# Side-chain swaps in a minibinder against ribosome-recycling factor

The target was ribosome-recycling factor, which helps take ribosomes apart after translation ends.

Target sequence: MDAETLLLETEESMLKAVDFAKQEFSGVRTGKASPGLVENLDVHVSSYGSVMKLKGLAVISTPEPRLILIQPFDPSTVHDIGRAINESKLNLNPLVEGRSIRLPIPALTEERRKDLVKLVKSQAEEARVRVRGARKAAMDSAKKLKAENIVTEDGQRDLETQIQKLTDKYVKEIDELVAVKEKDIMTI

Starting minibinder, 67 residues: QDYSIDGKVLEVRIAGRWFPVELSKDVLAQALDRPPESDTEELYRLFRAQYPDNVFRIVPAEEASEQ

Modelled complex:
Amino acid sequence: MDAETLLLETEESMLKAVDFAKQEFSGVRTGKASPGLVENLDVHVSSYGSVMKLKGLAVISTPEPRLILIQPFDPSTVHDIGRAINESKLNLNPLVEGRSIRLPIPALTEERRKDLVKLVKSQAEEARVRVRGARKAAMDSAKKLKAENIVTEDGQRDLETQIQKLTDKYVKEIDELVAVKEKDIMTI
Amino acid sequence: QDYSIDGKVLEVRIAGRWFPVELSKDVLAQALDRPPESDTEELYRLFRAQYPDNVFRIVPAEEASEQ
């Protein structure tokens, strides 16, 4: 192992910590209306004799923070779409209004918002611990490279500086991800 | 119904038929997070990109499919 490989492996480990945070945050539902809540719903369209994904049947938009609007390309499918939503496990109440469907998304309670913020902050701290773990492993490896005469004492010091720069970069990235997610939870 | 934007209509193919995309330019631009003065061809291109499994065409309004 050389100094260049050490830094590459260190950054890869820290990127995995950031990806852990992103994956955990994606699992935290905020109650914000988005097309992703329904777009992959299977709709049995009786007139076509087939099952199609909702996103292939309609324009899905969010004109308001807690409202999904579904505008079918073919108006004759509107009732099939409404039925699919009603029969889903989403616990949503579609309102068929002529050729379109309004889908209200319930607001989060204040207690639930506080719980989600606490969860997101805990997930972020776990990610930061992983970044710091990668820093420690990298610092130990830099000492080993010097002990094996692969790098000089000045080379070890330079590695330690670069390892700390990577650490600060990815901790900052995690902090920014938390701030965005927390704001998203609090504005719903 | 006036589904045309700058003399054009975007149509989508579903179950062997063509259907107009019934959005005004303002609504389309807003849905795509684009300025309301955006180029119509650009808006249609961006809209189609959100629906990779659908087949679309752009036709002059006078050639648009009926119903």
């Amino acid at each position: 192992m050389d100094a260049e490989t050490l830094l590459l492996e260190t950054e890869e480990s820290m990127l995995k910590a950031v990806d852990f945070a992103k994956q955990e945050f994606s699992g935290v539902r905020t109650g914000k209306a988005s097309p992703g809540l329904v777009e992959n719903l299977d709709v049995h369209v009786s007139s076509y004799g087939s099952v199609m994904k909702l996103k292939g049947l309609a324009v899905i938009s969010t004109p308001e923070p807690r409202l999904i609007l579904i505008q079918p390309f073919d108006p004759s499918t509107v009732h099939d779409i409404g039925r699919a939503i009603n029969e889903s496990k989403l616990n949503l109440n579609p309102l068929v209004e002529g050729r379109s469907i309004r889908l209200p998304i319930p607001a989060l309670t204040e207690e639930r918002r506080k719980d989600l913020v606490k969860l997101v902050k805990s997930q972020a701290e776990e990610a930061r611990v992983r970044v710091r773990g990668a820093r420690k492993a990298a610092m130990d490896s830099a000492k080993k490279l010097k002990a094996e005469n692969i790098v000089t004492e000045d080379g070890q010091r330079d590695l330690e500086t670069q390892i700390q720069k990577l650490t600060d970069k990815y901790v900052k990235e995690i902090d920014e991800l938390v701030a965005v997610k927390e704001k998203d939870i609090m504005t719903i | 119904q006036d589904y045309s934007i700058d003399g054009k209509v975007l149509e989508v193919r579903i179950a062997g038929r063509w259907f107009p995309v019934e959005l005004s330019k303002d609504v389309l631009a807003q849905a795509l997070d684009r300025p309301p003065e955006s180029d119509t061809e650009e808006l249609y291109r961006l809209f189609r990109a959100q629906y990779p499994d659908n087949v679309f065409r752009i036709v002059p309004a006078e050639e648009a499919s009926e119903q």

The site combined helical residues (Tyr48, Lys55, Gly56), a strand residue (Val59) and loop residues (Phe73, Asp74, Arg99) of the target. At the outset, binder residues Val12, Ile14, Phe19, Val21 and Tyr51 gathered around target Phe73, while binder Leu23 and Phe47 lay against target Val59.

All structures and binding effects described here were computed, not measured. Each variant was made by swapping binder residues in the running best, initially the starting design.

## 1. Ala15 to Pro and Asp53 to His

Both swaps fell in binder loops, where Ala15 rested on target Tyr48 and Asp53 had no lasting target contact. Predicted binding was diminished, and the pair was dropped. The variant could not be placed reliably on the target, so neither swap could be singled out.

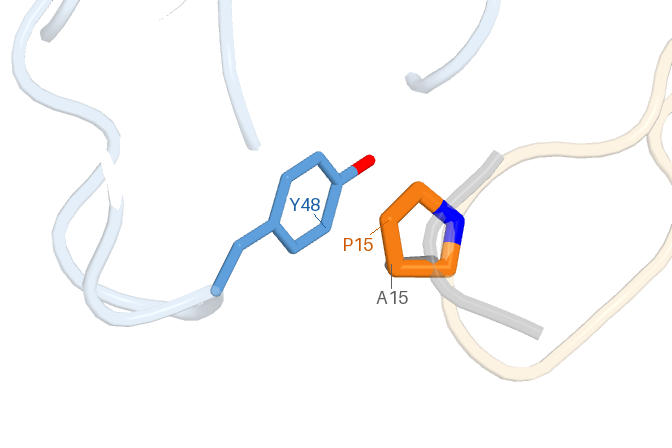
Ala15 to Pro beside target Tyr48, with the old side chain in gray, the new one in orange and target residues in blue. Each close-up shows one of several predicted models, with close polar atoms joined by dashes; only those that persist from model to model count as bonds in the text.

## 2. Ala15 to Ser

This swap added a hydroxyl to the small side chain touching target Tyr48. Against the running best, predicted binding was a tie, and Ala was retained. Ser15 still met Tyr48, suggesting that either small residue could serve.

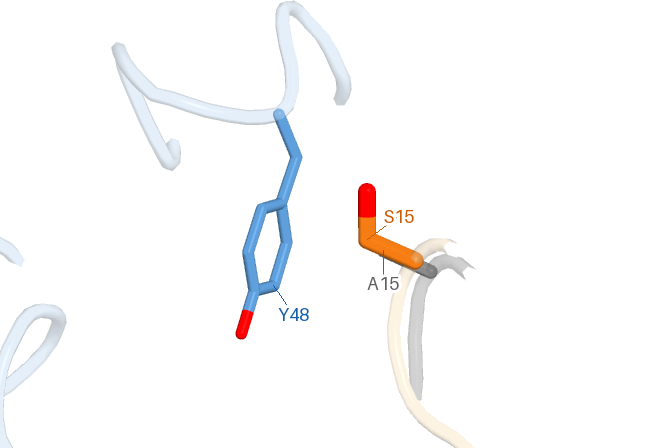
Ala15 to Ser beside target Tyr48.

## 3. Arg48 to Ile

Binder Arg48, in the second helix, made no consistent contact with the target. With Ile there, the binder was predicted to bind less readily, and the swap was discarded. No dependable bound arrangement emerged, and the contacts offered no explanation. A β-branched residue may have suited the helix less well.

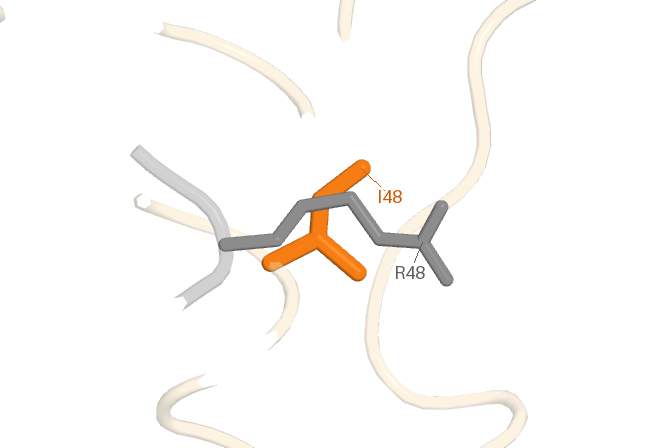
Arg48 to Ile, with no target residue near enough to be drawn.

## 4. Phe47 to Leu and Tyr51 to Pro

Binder Phe47, in the second helix, lay against target Val59, and Tyr51, in the following loop, touched target Lys55 and Phe73. The variant was modelled as probably looser than the running best and was set aside. Its position on the target was uncertain. Losing both aromatic rings, or constraining the loop with proline, could have been responsible.

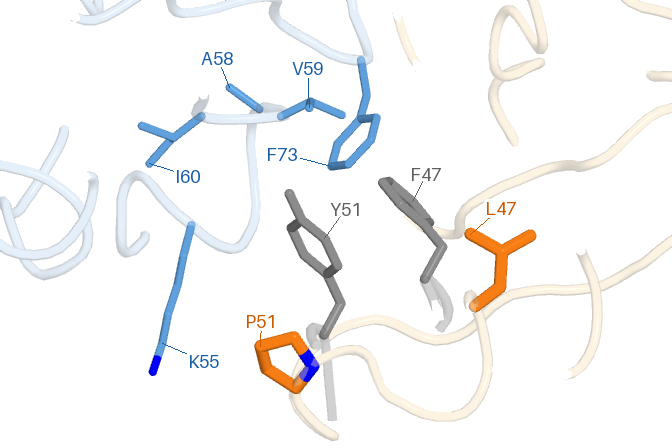
Tyr51 to Pro and Phe47 to Leu, with target Lys55, Ala58, Val59, Ile60 and Phe73.

## 5. Tyr51 to Arg

Here only the loop tyrosine touching target Lys55 and Phe73 was replaced. Predicted affinity rose sharply, and the variant became the running best.

Arg51 gave up the Phe73 contact but stayed against Lys55, and it formed hydrogen bonds to the backbone of target Lys55 and Ala58. Arginine carries several hydrogen-bond donors on a long, flexible chain, which suits it to reaching backbone carbonyls. These bonds probably outweighed the lost aromatic packing.

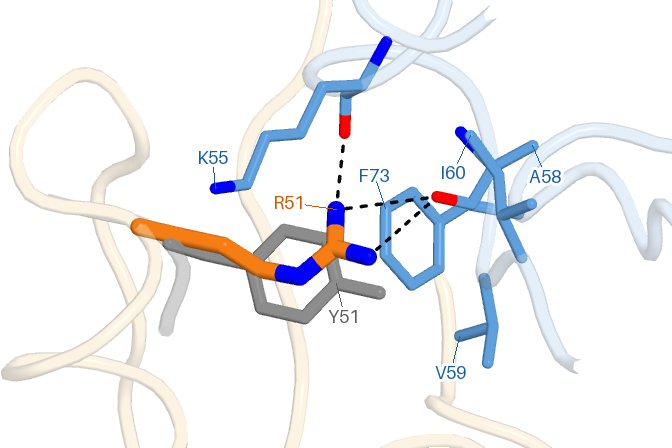
Tyr51 to Arg, with target Lys55, Ala58, Val59, Ile60 and Phe73.

## 6. Ala15 to Pro

Proline was introduced alone at the loop position touching target Tyr48. The binder was expected to bind worse, so Ala stayed. Pro15 kept the Tyr48 contact and binder Phe47 gained one with target Phe73, but binder Ile14 lost its contact with target Met52, which it had reached in the running best. The rigid ring may have shifted its neighbour.

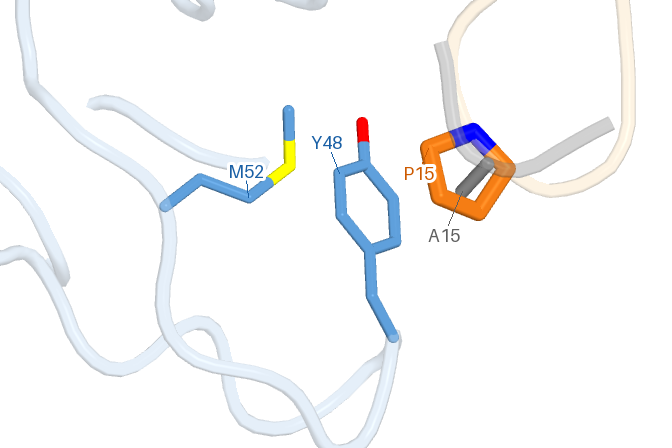
Ala15 to Pro, with target Tyr48 and Met52.

## 7. Val21 to Trp

This variant enlarged a binder loop residue that sat against target Phe73. Computed binding was diminished, and the swap was not kept. Trp21 touched both Val59 and Phe73 of the target, and binder Phe47 also reached Phe73. The added contacts did not explain the decline, though the bulky indole may have crowded the surrounding side chains.

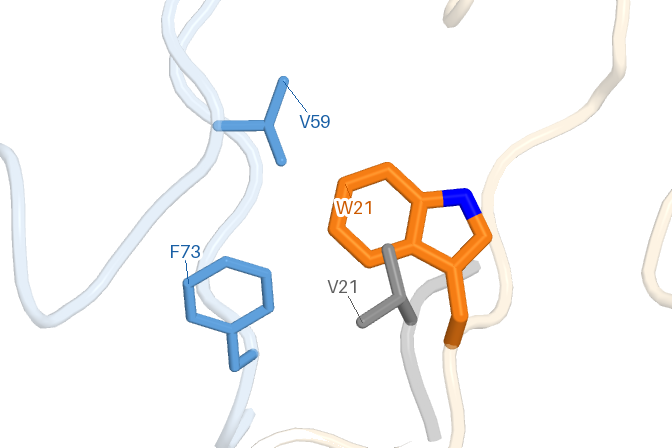
Val21 to Trp, with target Val59 and Phe73.

## 8. Ile14 to Lys

In the running best, Ile14 of the binder's first strand nestled among target Tyr48, Met52, Leu57 and Phe73. The predicted advantage went to the running best by a wide margin, and Ile was retained.

Lys14 kept Tyr48 and hydrogen-bonded to the target's Gly56 backbone, but lost Met52, Leu57 and Phe73. Binder Arg51 also lost its bond to target Ala58. New packing of binder Phe47 on Phe73 and binder Asn54 on Gly56 did not compensate. A charged side chain was probably a poor match for this hydrophobic patch.

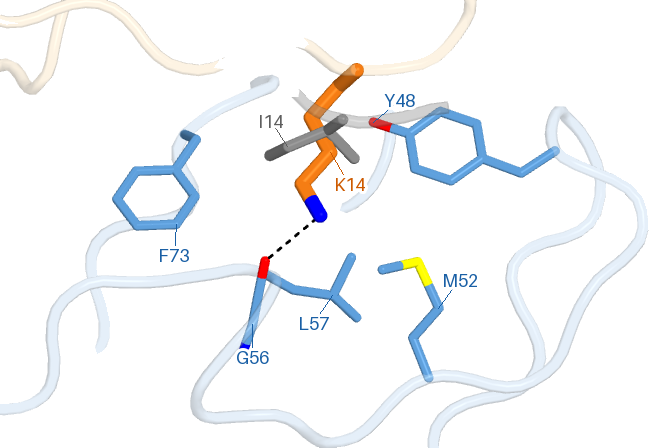
Ile14 to Lys, with target Tyr48, Met52, Gly56, Leu57 and Phe73.

## 9. Ile14 to Thr and Phe47 to Tyr

These swaps placed hydroxyls at binder position 14, in the hydrophobic patch, and position 47, against target Val59. The variant was predicted to bind far less readily and was rejected. No reliable complex was obtained. Burying polar groups on nonpolar surface may have been costly, but the swaps' effects could not be separated.

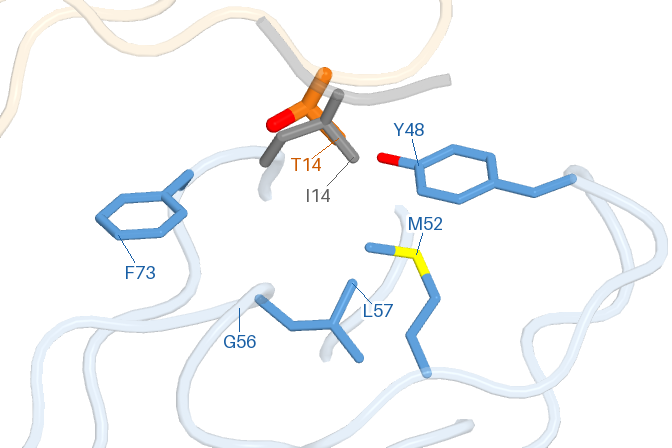
Ile14 to Thr, with target Tyr48, Met52, Gly56, Leu57 and Phe73.

## 10. Ile14 to Glu and Asn54 to His

Ile14 occupied the same patch, while the binder's loop residue Asn54 hydrogen-bonded to the backbone of target Gly56. The variant was modelled as much looser than the running best, which stood. Its binding geometry remained unresolved. The result fitted the idea that position 14 disfavored charge, although replacing Asn54 could also have contributed.

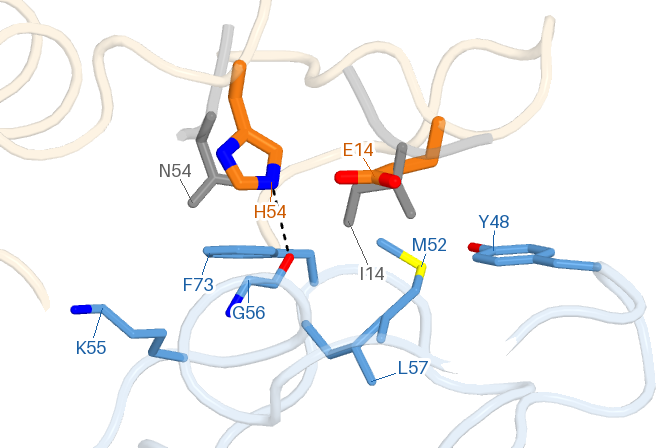
Ile14 to Glu and Asn54 to His, with target Tyr48, Met52, Lys55, Gly56, Leu57 and Phe73.

## 11. Ile14 to Leu and Glu22 to Lys

Ile14 contacted target Tyr48, Met52, Leu57 and Phe73. Binder Glu22, in a loop, had formed a salt bridge with target Arg99 in the starting design but now only grazed it. Predicted affinity rose, and both swaps were carried forward.

Leu14 held Tyr48, Met52 and Phe73 but not Leu57, and Lys22 brought a like charge near Arg99. Binder Asn54 gained packing against target Gly56, while binder Arg51 lost its bond to target Ala58. These contacts did not clearly account for the gain. Leucine may have fitted the patch more comfortably, but neither swap was tested alone.

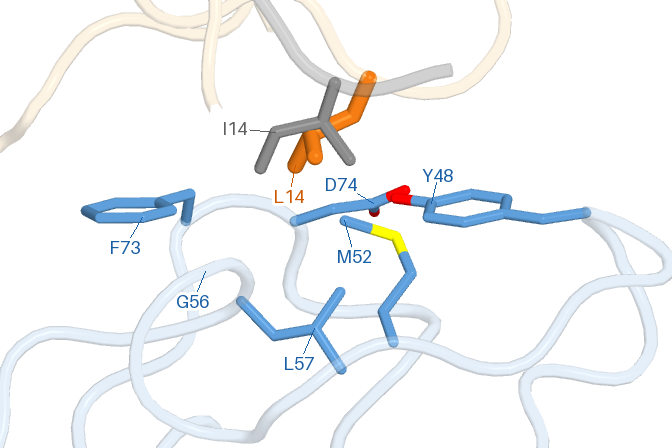
Ile14 to Leu, with target Tyr48, Met52, Gly56, Leu57, Phe73 and Asp74.

## 12. Gln50 to Phe

Binder Gln50, in the second helix, hydrogen-bonded through its backbone to target Lys55. Given Phe, the binder was expected to bind worse, and Gln was kept. The backbone bond survived, so the contacts left the decline unexplained. The ring found no new partner and may have been left exposed to solvent.

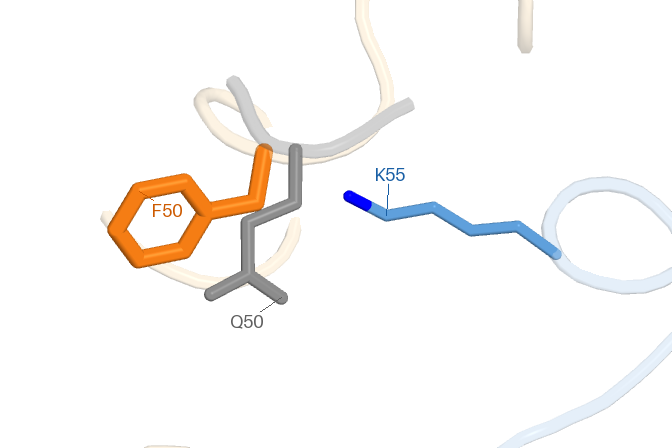
Gln50 to Phe beside target Lys55.

## 13. Ala15 to Pro and Lys22 to Glu

Binder Ala15 touched target Tyr48, and binder Lys22 lay near target Arg99. Predicted binding was essentially unaffected, and the running best was unchanged.

Pro15 stayed on Tyr48, Glu22 restored the salt bridge to Arg99, and binder Arg51 regained its bond to target Ala58. As in variant 6, binder position 14 lost target Met52. The recovered polar contacts may have offset a cost from proline, though this pairing could not establish that.

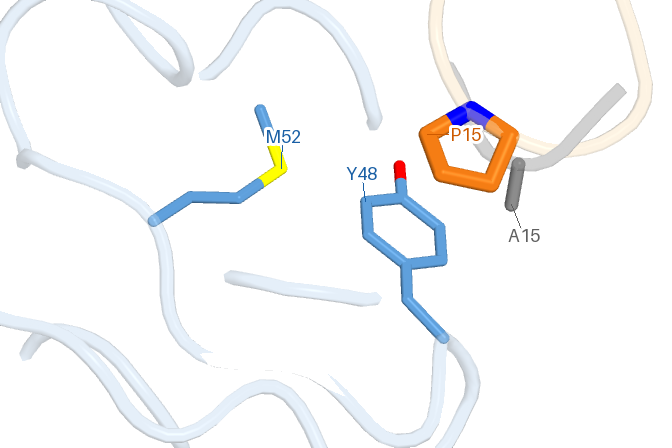
Ala15 to Pro, with target Tyr48 and Met52.

## 14. Lys22 to His

This swap replaced the binder's positive charge near target Arg99 with a largely neutral side chain. The predicted comparison was a tie, so Lys remained. His22 had no persistent target contact, while binder Gln30 and Ala31 picked up contacts with target Thr62 and Ser61, respectively. The like charge was apparently neither essential nor very costly.

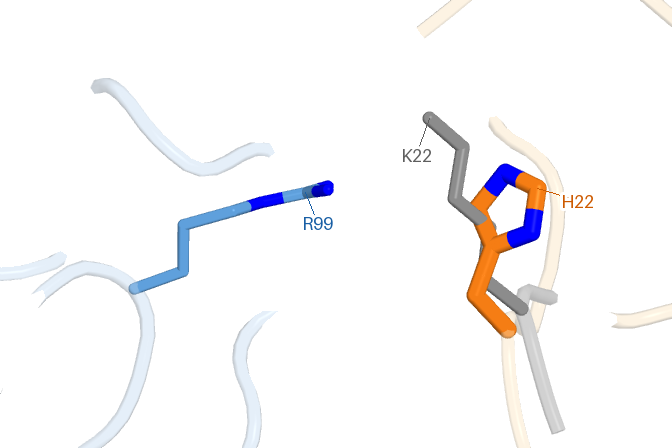
Lys22 to His beside target Arg99.

## 15. Ala29 to Ser

Binder Ala29, in the first helix, had no regular contact with the target. The variant was predicted to bind as before and was not adopted. Ser29 also stayed clear of the target, which probably explained the indifference.

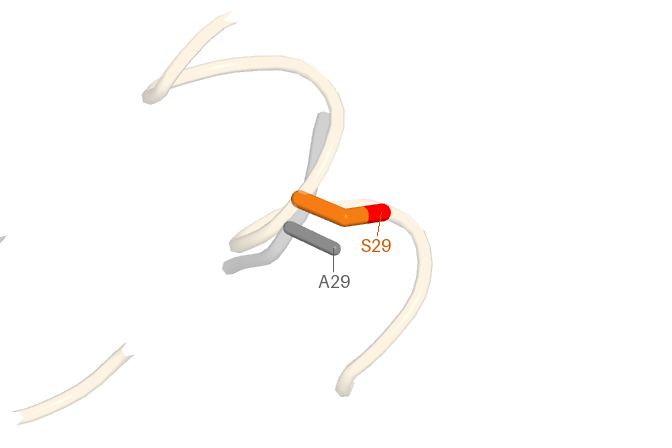
Ala29 to Ser, with no target residue near enough to be drawn.

## 16. Ala31 to Leu

Binder Ala31, also in the first helix, only brushed target Val59. With Leu, the design was modelled as tighter and became the running best. Leu31 settled against Val59 and Ser61 on the target strand. The longer, helix-compatible side chain probably filled space that alanine had left open.

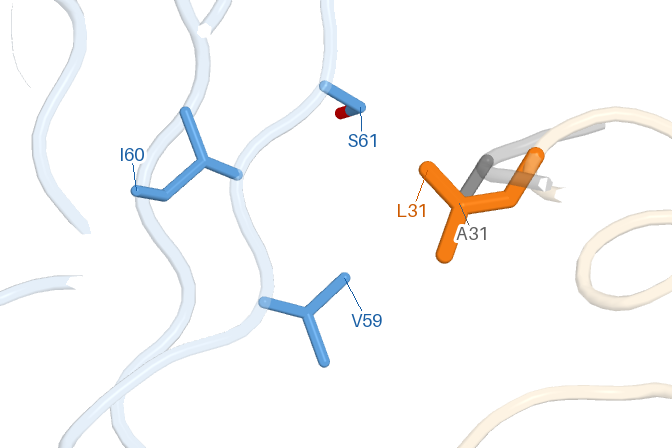
Ala31 to Leu, with target Val59, Ile60 and Ser61.

## Final design

Variant 16 was the best overall, combining Tyr51 to Arg, Ile14 to Leu, Glu22 to Lys and Ala31 to Leu. Its interface was modelled with confidence, and its predicted binding was far better than that of the starting design.

Final sequence: QDYSIDGKVLEVRLAGRWFPVKLSKDVLAQLLDRPPESDTEELYRLFRAQRPDNVFRIVPAEEASEQ

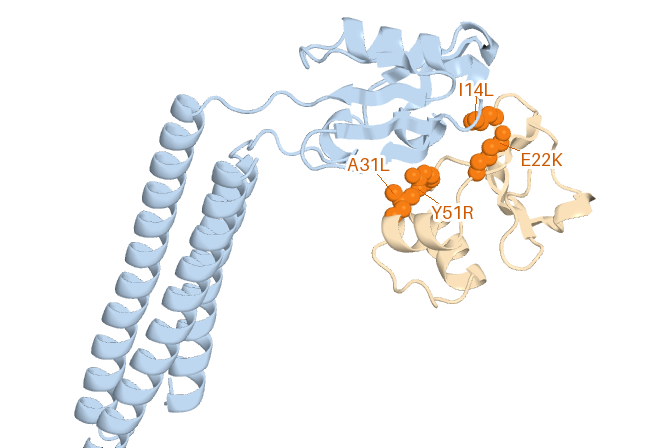
The final complex, with the target in pale blue, the binder in pale orange and side chains differing from the start as orange spheres.

## What the predictions favored

The predictions favored hydrophobic cover over the target's nonpolar surface. Binder position 14 called for an aliphatic residue, Leu or Ile, against target Tyr48, Met52 and Phe73. Binder Val12, Phe19, Val21 and Phe47 completed the cluster around Phe73, while Leu23, Phe47 and Leu31 covered target Val59. Of these, Val12, Phe19 and Leu23 were never varied, and Phe47 changed only in paired swaps.

Alongside this packing, the predictions favored hydrogen bonds to the target backbone. Arg51, bonding to target Lys55, gave the only large gain, and binder Asn54 bonded to target Gly56. Position 15 accepted small Ala or Ser, and position 22 appeared permissive, with no clear need for a salt bridge to target Arg99.

The choices to avoid were charged or polar residues at binder position 14, Trp at 21, Ile at 48, Phe at 50 and probably Pro at 15. Added bulk helped at position 31, where a small residue had scarcely reached the target, but extra contacts alone did not ensure better predicted binding.